Scientist: The target is a winged helix family transcriptional regulator from Streptomycetaceae, possibly just one domain, and the binder is a nanobody.

Target sequence: MPVRYPRAIALRTLCPQPPAAPRAGGGLTVDRDLRTASVDGRPLKLTYLEFELLAHLAAHPRQVHSRRQLMVQVWRQPAVGDIRTVDVHIARLRRKLGPAYRAAIATVRQVGYLYDPARVS

Starting nanobody: QVQLVETGGGLVQPGGSLRLSCAASGFTFSSSHMGWARQVPGKGLEWVSRIFTGGYIDYQDSVKGRFTISRDNAKSTVYLQMNSLKPEDTAVYYCAKLEYSGDEIDILWGQGTQVTVSS

This is the structural model for those sequences.
Amino acid sequence: MPVRYPRAIALRTLCPQPPAAPRAGGGLTVDRDLRTASVDGRPLKLTYLEFELLAHLAAHPRQVHSRRQLMVQVWRQPAVGDIRTVDVHIARLRRKLGPAYRAAIATVRQVGYLYDPARVS
Amino acid sequence: QVQLVETGGGLVQPGGSLRLSCAASGFTFSSSHMGWARQVPGKGLEWVSRIFTGGYIDYQDSVKGRFTISRDNAKSTVYLQMNSLKPEDTAVYYCAKLEYSGDEIDILWGQGTQVTVSS
Repeated sequence: MPVRYPRAIALRTLCPQPPAAPRAGGGLTVDRDLRTASVDGRPLKLTYLEFELLAHLAAHPRQVHSRRQLMVQVWRQPAVGDIRTVDVHIARLRRKLGPAYRAAIATVRQVGYLYDPARVS
Repeated sequence: QVQLVETGGGLVQPGGSLRLSCAASGFTFSSSHMGWARQVPGKGLEWVSRIFTGGYIDYQDSVKGRFTISRDNAKSTVYLQMNSLKPEDTAVYYCAKLEYSGDEIDILWGQGTQVTVSS
């Protein structure tokens, strides 16, 4: 069974690798008009909020969003009470993205989440 | 004990240049990924540039071609040369030490230096 990300590049297999360089388009696509997302051509089955979360993050690459900001911007709710629903949805989204693409959504510890194009490979 | 100290910020006219410096101490600088982030009023925190130990360099799209990150491992210092400055570059700029672990980025921040681009 092939893994979900390319294995064709095996340069200096024993050397530590930096995060992959950003790639135009990559294997992860998000289409807000069609409300579709796919990885390596395979459609992702996302709930409404999972899609909105992914689309929002991907539209603002390298921008760090706090949990409170995401509650307002994606859930359209005041950031009161337990904001851990953001963490739950990030976890679900990462699981659906799979091991090759989950790193595109990075956690900046004690700050929030971002879409990191350097981590998509 | 780990310390990052930014210098070089200030007021500059549009089209001008500034060079930011970040002096690092308390860790093995040459084996650490480093970067610059900025806090833009009303937009939150965003990466400006990162320089990885393997030589990979990354820039925010809006600064490509205008900003250049570099490091001097002998001086434990990372630099950001900012040319062709625009008013939208106005922000507090933070030096950052980056540690990647799986999906997580653990960051040590400096105290920040203000850059203001205004006529």

Numbering each chain sequentially, without an antibody scheme, how does this design sit?

Colleague: All the structures and outcomes here are computed, and none is measured. The nanobody grips two patches. Its framework residues Leu45 and Trp47 make backbone hydrogen bonds with Val64 and Arg62 in a target loop, while its Asp58 and Asp61 form salt bridges with that arginine.

CDR3 runs along a target strand, pairing backbones at the target's Thr107 and Arg109. The binder's Asp103 forms salt bridges with the target's helical Arg94 and Arg102, and its Glu104 with target Arg109. Its Tyr100 rests against target Arg119.

Scientist: What happens with Phe52 to Leu in CDR2 and Tyr100 to Glu in CDR3?

Colleague: A predicted loss. Phe52 originally grazes target Pro18, and Tyr100 lies against target Arg119. With both rings replaced, the nanobody cannot be placed reliably, and neither swap can be blamed alone. The starting design remains the parent sequence, the best so far, on which the next swaps are made and judged.

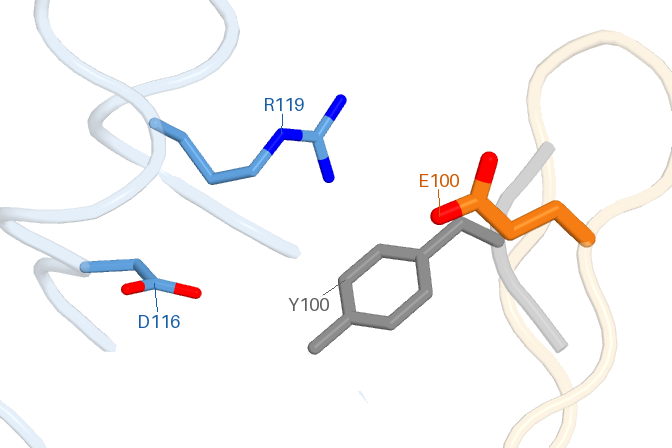
Tyr100 to Glu is shown near target Asp116 and Arg119, with the old side chain gray, the new one orange and target residues blue. In every panel, a dashed line is a polar contact in that particular model; the text goes by what most predictions agree on, which may be fewer bonds.

Scientist: And Asp58 to Glu, in CDR2?

Colleague: That gives a large predicted loss. Asp58 pairs with target Arg62, whereas the glutamate design has no dependable binding arrangement. Since the charge is unchanged, side-chain length probably matters here.

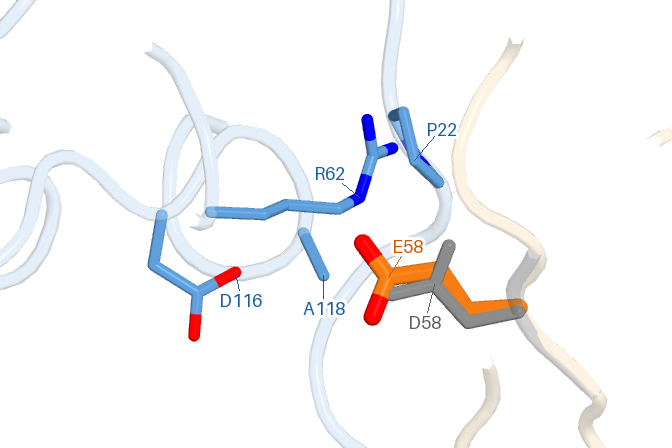
Asp58 to Glu is shown near target Arg62, Asp116 and Ala118.

Scientist: What about Tyr56 to Phe, also in CDR2?

Colleague: It is a predicted gain. Without its hydroxyl, the ring moves from target Pro18 to Ala118, and the nanobody shifts. Binder Tyr59 gains a backbone hydrogen bond to target Arg62, although binder Lys64 also nears that like charge. The less polar ring may suit its nonpolar neighbor. Phe56 joins the parent sequence.

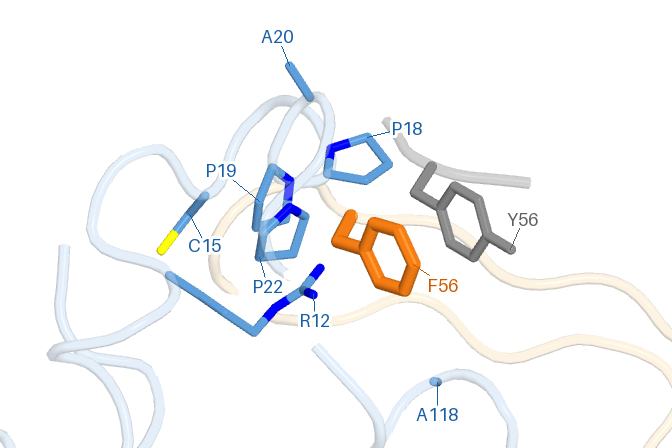
Tyr56 to Phe is shown with target Pro18, Pro19, Pro22 and Ala118.

Scientist: How do Tyr100 to Leu and Gly102 to Thr fare together in CDR3?

Colleague: They bring a predicted loss. Leucine only skims target Pro22 and Arg119, while threonine keeps glycine's backbone bond to Arg119 and adds contact with target Arg102. Neighboring binder residues gain backbone bonds too. Losing the ring may outweigh these additions, but the two effects cannot be separated.

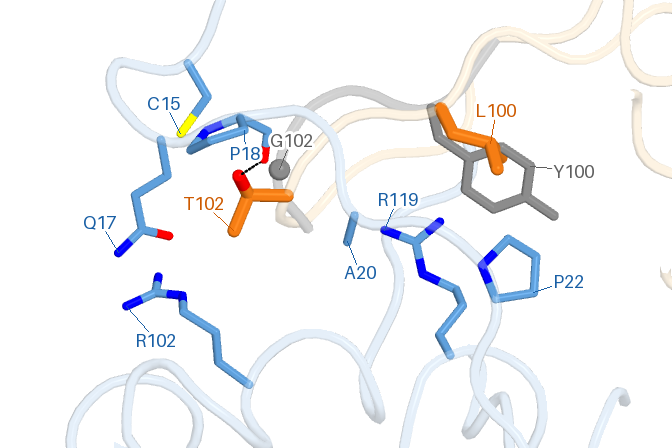
Tyr100 to Leu and Gly102 to Thr are shown with target Pro22, Arg102 and Arg119.

Scientist: Suppose two CDR3 acids trade places, Asp103 to Glu and Glu104 to Asp?

Colleague: The pair yields a predicted gain. Glu103 gives up the salt bridge to target Arg94 but now lies against Arg94, Arg102 and Ala103 of the target, still pairing with Arg102. The shorter Asp104 leaves target Thr107 and keeps its bridge to Arg109. Elsewhere, binder Trp47 meets target Leu114, and binder Phe56 meets target Pro19. The new lengths may fit the arginines better, and both swaps carry forward.

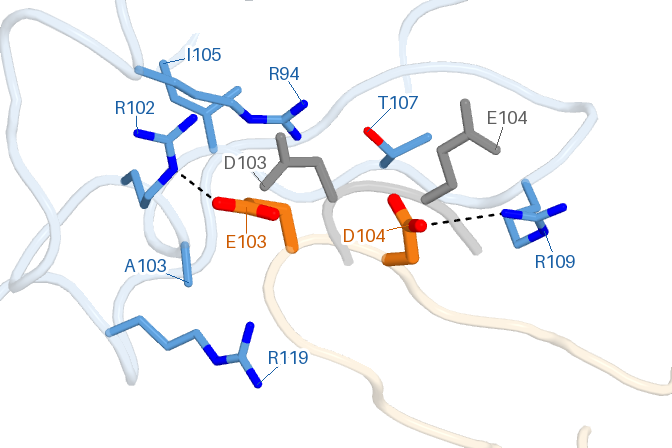
Asp103 to Glu and Glu104 to Asp are shown with target Arg94, Arg102 and Arg109.

Scientist: What does Tyr100 to Trp do?

Colleague: It causes a large predicted loss. In this parent sequence, tyrosine only brushes target Arg119, yet with tryptophan no trustworthy placement emerges. The larger ring may be hard to accommodate.

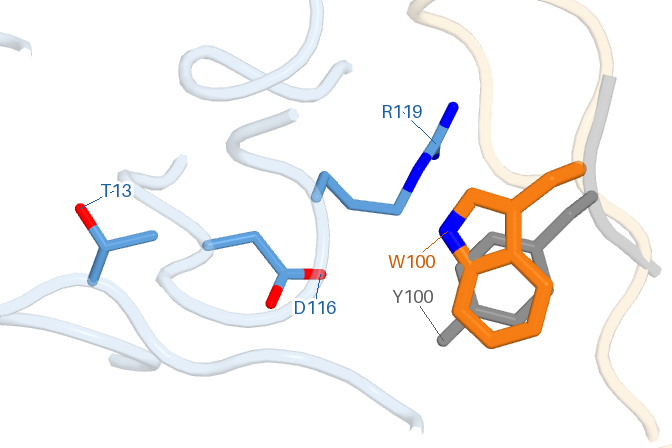
Tyr100 to Trp is shown near target Thr13, Asp116 and Arg119.

Scientist: And Glu103 to Leu?

Colleague: A loss is predicted. Leucine touches the same target residues and keeps the backbone pairing with target Thr107, but cannot form the salt bridge to target Arg102. That suggests the charge contributes something beyond filling the space.

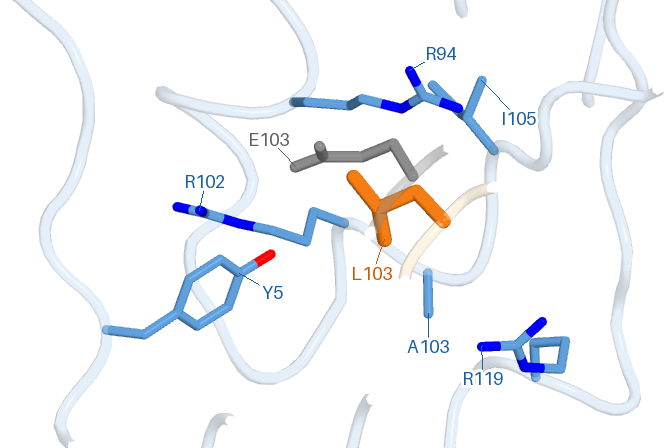
Glu103 to Leu is shown with target Arg94, Arg102 and Ala103.

Scientist: Back in CDR2, what about Phe52 to Tyr?

Colleague: This comes out as a predicted loss. Phenylalanine sits against target Cys15 and Pro16, while tyrosine lies against Pro19 instead. The added hydroxyl may suit this largely nonpolar stretch less well.

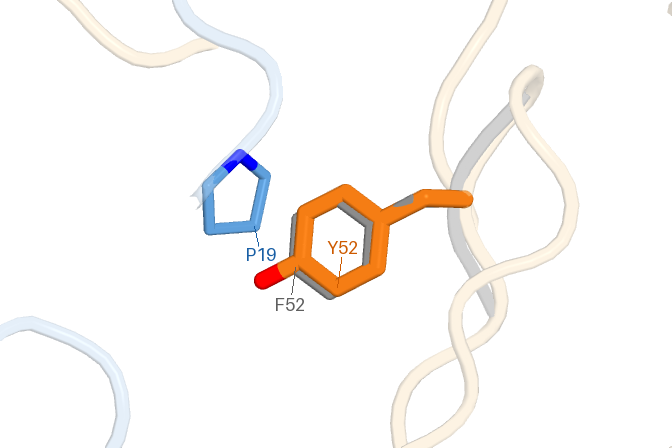
Phe52 to Tyr is shown beside target Pro19.

Scientist: How about Asp58 to Gly in CDR2 with Ser101 to Asp in CDR3?

Colleague: The predicted loss is large, and the design finds no reliable position on the target. Ser101 has no lasting contact to lose, whereas glycine removes the acid that pairs with target Arg62. That makes position 58 the likelier cause, though the pair does not isolate it.

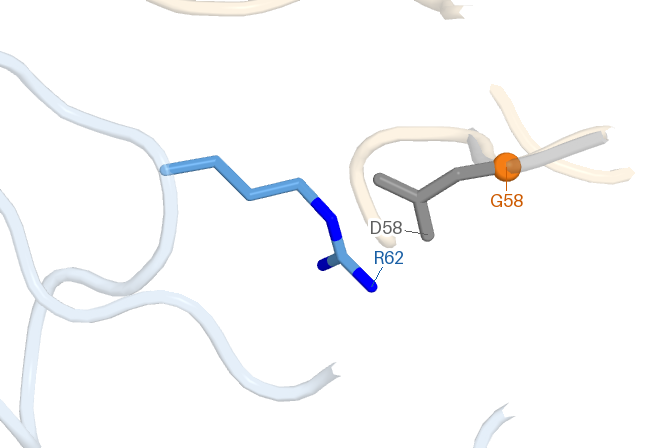
Asp58 to Gly is shown beside target Arg62.

Scientist: What comes of Tyr100 to Gln?

Colleague: A large predicted loss. Both side chains make only glancing contact with target Arg119, but the nanobody moves. Its Trp47, Phe56 and Glu103 lose their respective contacts with target Leu114, Pro19 and Ala103. Tyrosine may help position the loop, although its own contacts do not explain so large an effect.

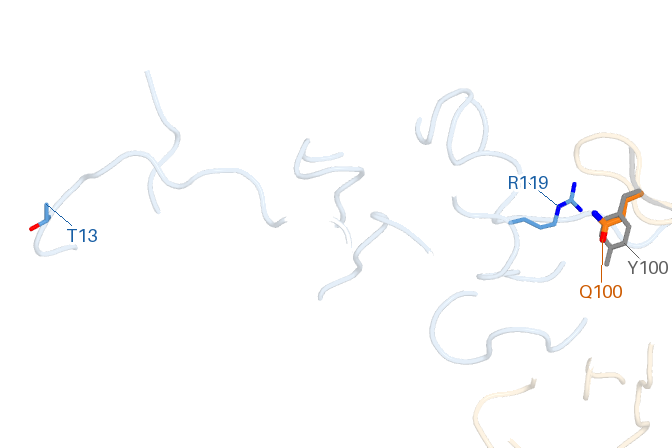
Tyr100 to Gln is shown with target Thr13 and Arg119.

Scientist: And Phe52 to Tyr combined with Asp104 to Glu?

Colleague: That design shows a predicted loss. The ring again trades target Cys15 and Pro16 for Pro19, and Glu104 keeps the bridge to target Arg109. Binder Phe56 reaches target Pro22, but binder Tyr59 loses its bond to target Arg62, and Glu103 leaves target Ala103. Since Tyr52 is unfavorable alone, the acid's share is unclear.

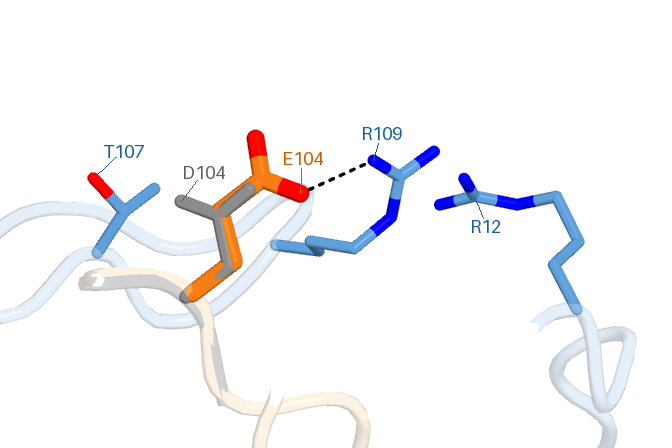
Asp104 to Glu is shown with target Thr107 and Arg109.

Scientist: What about Glu103 to Asp with Asp104 to Leu?

Colleague: Together they give a predicted loss. Asp103 bridges to both target Arg94 and Arg102 but makes less extensive packing than glutamate. Leu104 lies against target Thr107 and Arg109 without the former salt bridge. Either change could be responsible.

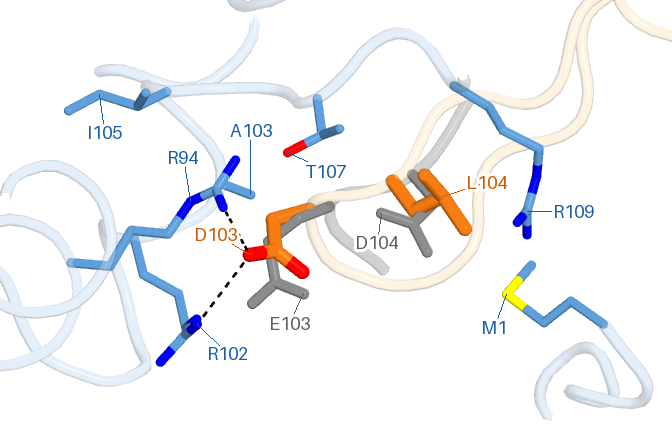
Glu103 to Asp and Asp104 to Leu are shown with target Arg94, Arg102, Thr107 and Arg109.

Scientist: Staying in CDR3, what of Glu99 to Gly with Asp104 to Glu?

Colleague: A large loss is predicted. Position 99 has no persistent target contact either way. Glu104 still touches target Arg109 but the salt bridge disappears, and binder Glu103 slips off target Ala103. Glycine might loosen the loop, though its effect is not isolated.

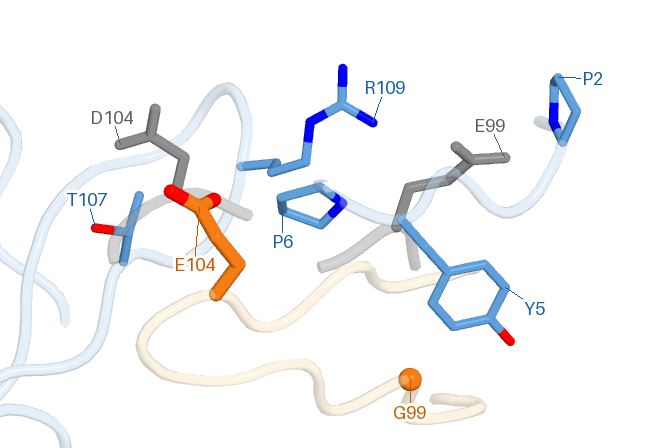
Glu99 to Gly and Asp104 to Glu are shown with target Tyr5, Thr107 and Arg109.

Scientist: How does Asp58 to Lys fare?

Colleague: It produces a large predicted loss, with no convincing bound arrangement. A positive side chain replaces the acid beside target Arg62, so repulsion is plausible. Taken with the glutamate and glycine designs, this suggests the site favors a short acid.

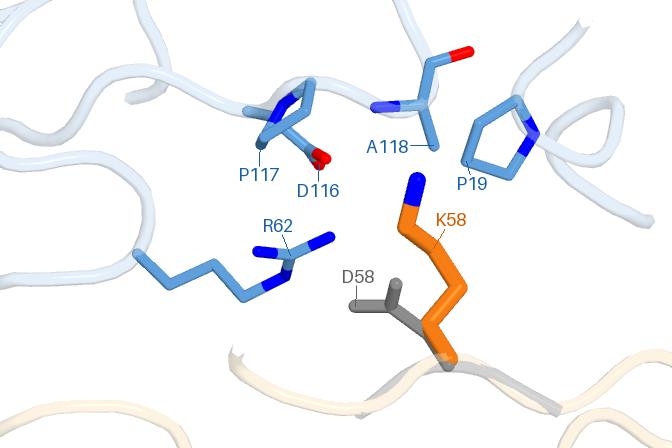
Asp58 to Lys is shown near target Arg62, Asp116 and Ala118.

Scientist: And Gly54 to Asp in CDR2 with Ile107 to Val in CDR3?

Colleague: That is a large predicted gain. Asp54 grazes target Pro19, where glycine has no regular contact, and valine touches target Val108 more lightly than isoleucine. The nanobody resettles, bringing its Asp58 against target Ala118, while its Trp47, Phe56 and Glu103 lose contact with target Leu114, Pro19 and Ala103. Those same contacts vanish with Gln100, so they are a poor guide, and the gain has no clear structural explanation. Both swaps enter the parent sequence.

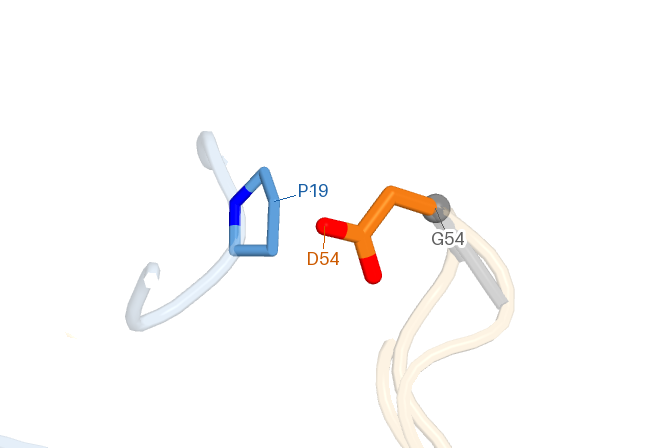
Gly54 to Asp is shown beside target Pro19.

Scientist: What happens with Phe56 to Leu?

Colleague: The prediction is essentially unchanged. Phenylalanine now rests on target Pro22, and leucine has no stable partner, so that contact seems dispensable. The parent sequence keeps Phe56.

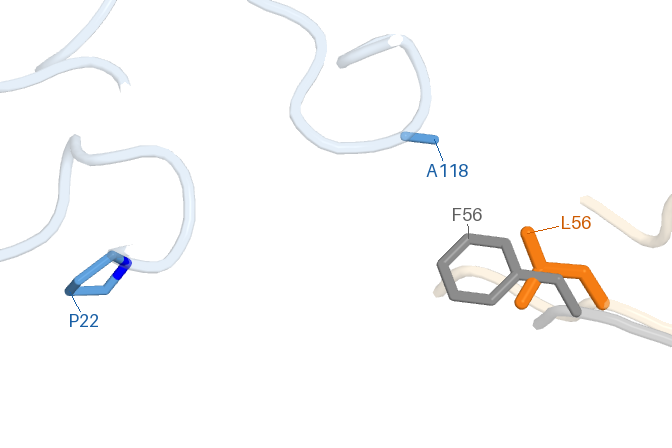
Phe56 to Leu is shown with target Pro22 and Ala118.

Scientist: And Thr53 to Gln, in CDR2?

Colleague: It is predicted to be about level. Neither side chain holds onto the target, which may explain the tolerance, although binder Asp58 moves near the like charge of target Asp116. Thr53 stays.

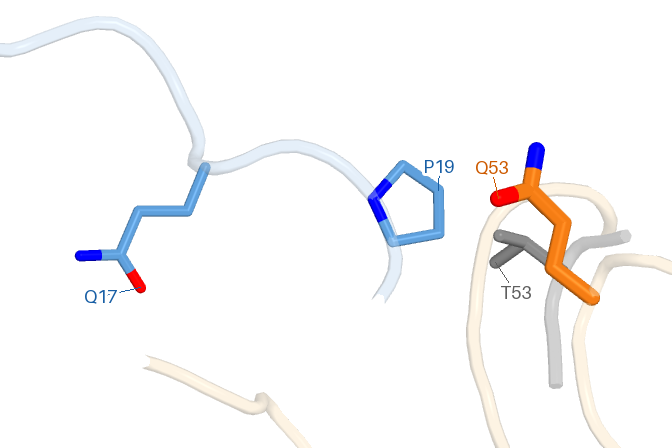
Thr53 to Gln is shown near target Gln17 and Pro19.

Scientist: What about Tyr100 to Asp?

Colleague: A predicted loss. Aspartate replaces the ring's contact with target Arg119 with a salt bridge. Binder Ile105 also reaches that arginine, while binder Asp58 approaches target Asp116. A new charge pair apparently cannot make up for tyrosine's shape.

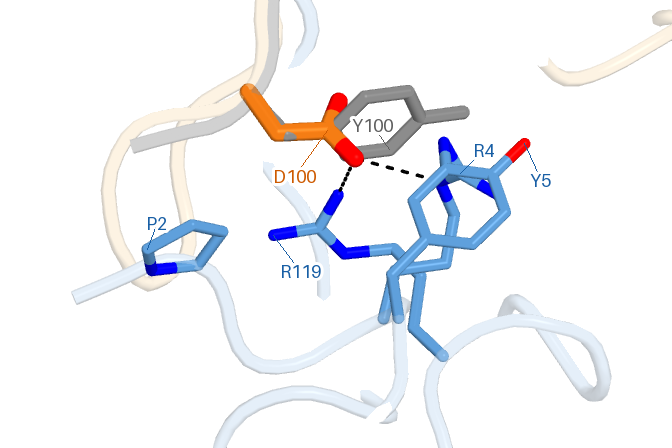
Tyr100 to Asp is shown with target Arg4, Tyr5 and Arg119.

Scientist: And Phe52 to Arg?

Colleague: The swap gives a predicted loss. Phenylalanine lies against target Pro19, whereas arginine finds no consistent partner. Binder Asp58 also leaves target Ala118 and nears Asp116. A flexible, charged side chain probably suits this proline-rich stretch poorly.

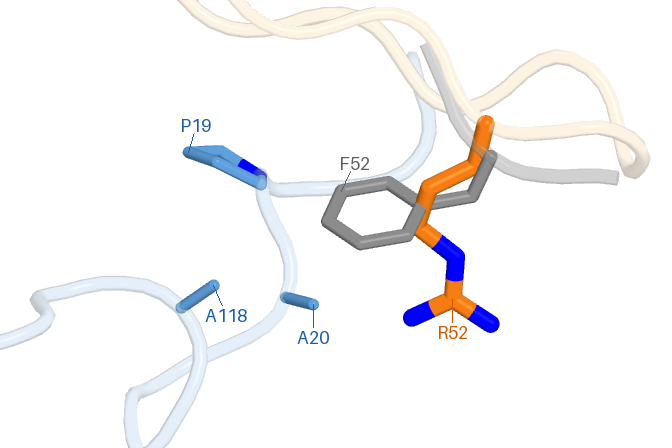
Phe52 to Arg is shown with target Pro19, Ala20 and Ala118.

Scientist: Which design is best overall?

Colleague: The one carrying Gly54 to Asp, Tyr56 to Phe, Asp103 to Glu, Glu104 to Asp and Ile107 to Val. It is a large predicted gain over the start, with a confidently modelled interface.

Final sequence: QVQLVETGGGLVQPGGSLRLSCAASGFTFSSSHMGWARQVPGKGLEWVSRIFTDGFIDYQDSVKGRFTISRDNAKSTVYLQMNSLKPEDTAVYYCAKLEYSGEDIDVLWGQGTQVTVSS

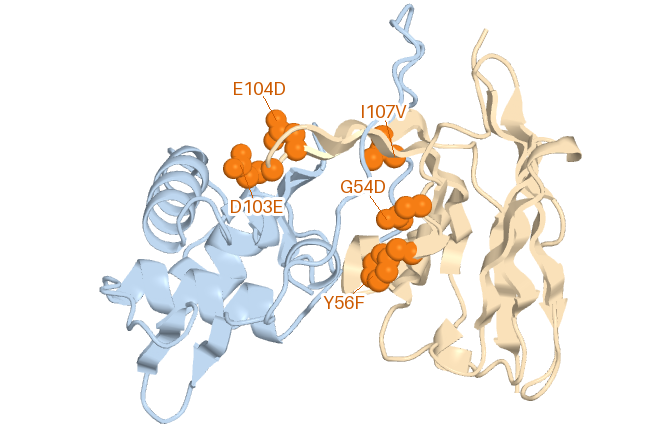
The final complex is shown with the target pale blue, the binder pale orange and side chains that differ from the start as orange spheres.

Scientist: So what does this target want from a binder?

Colleague: The predictions favor acids of the appropriate length facing its arginines: binder Asp58 at target Arg62, with Glu103 and Asp104 as a pair at target Arg102 and Arg109. Backbone pairing underlies both patches, through binder Leu45 and Trp47 in the framework and Glu103 and Ile105 in CDR3.

On the binder, they also favor Phe52 beside the target's prolines, Tyr100 beside target Arg119, and Asp54 with Val107, supported only in combination. Position 56 does better with phenylalanine than tyrosine and tolerates leucine, while position 53 accepts glutamine. They argue against replacing Asp58 or Tyr100, removing the charge at 103, or making 52 more polar. Even a swap that preserves charge or adds a salt bridge can be a predicted loss.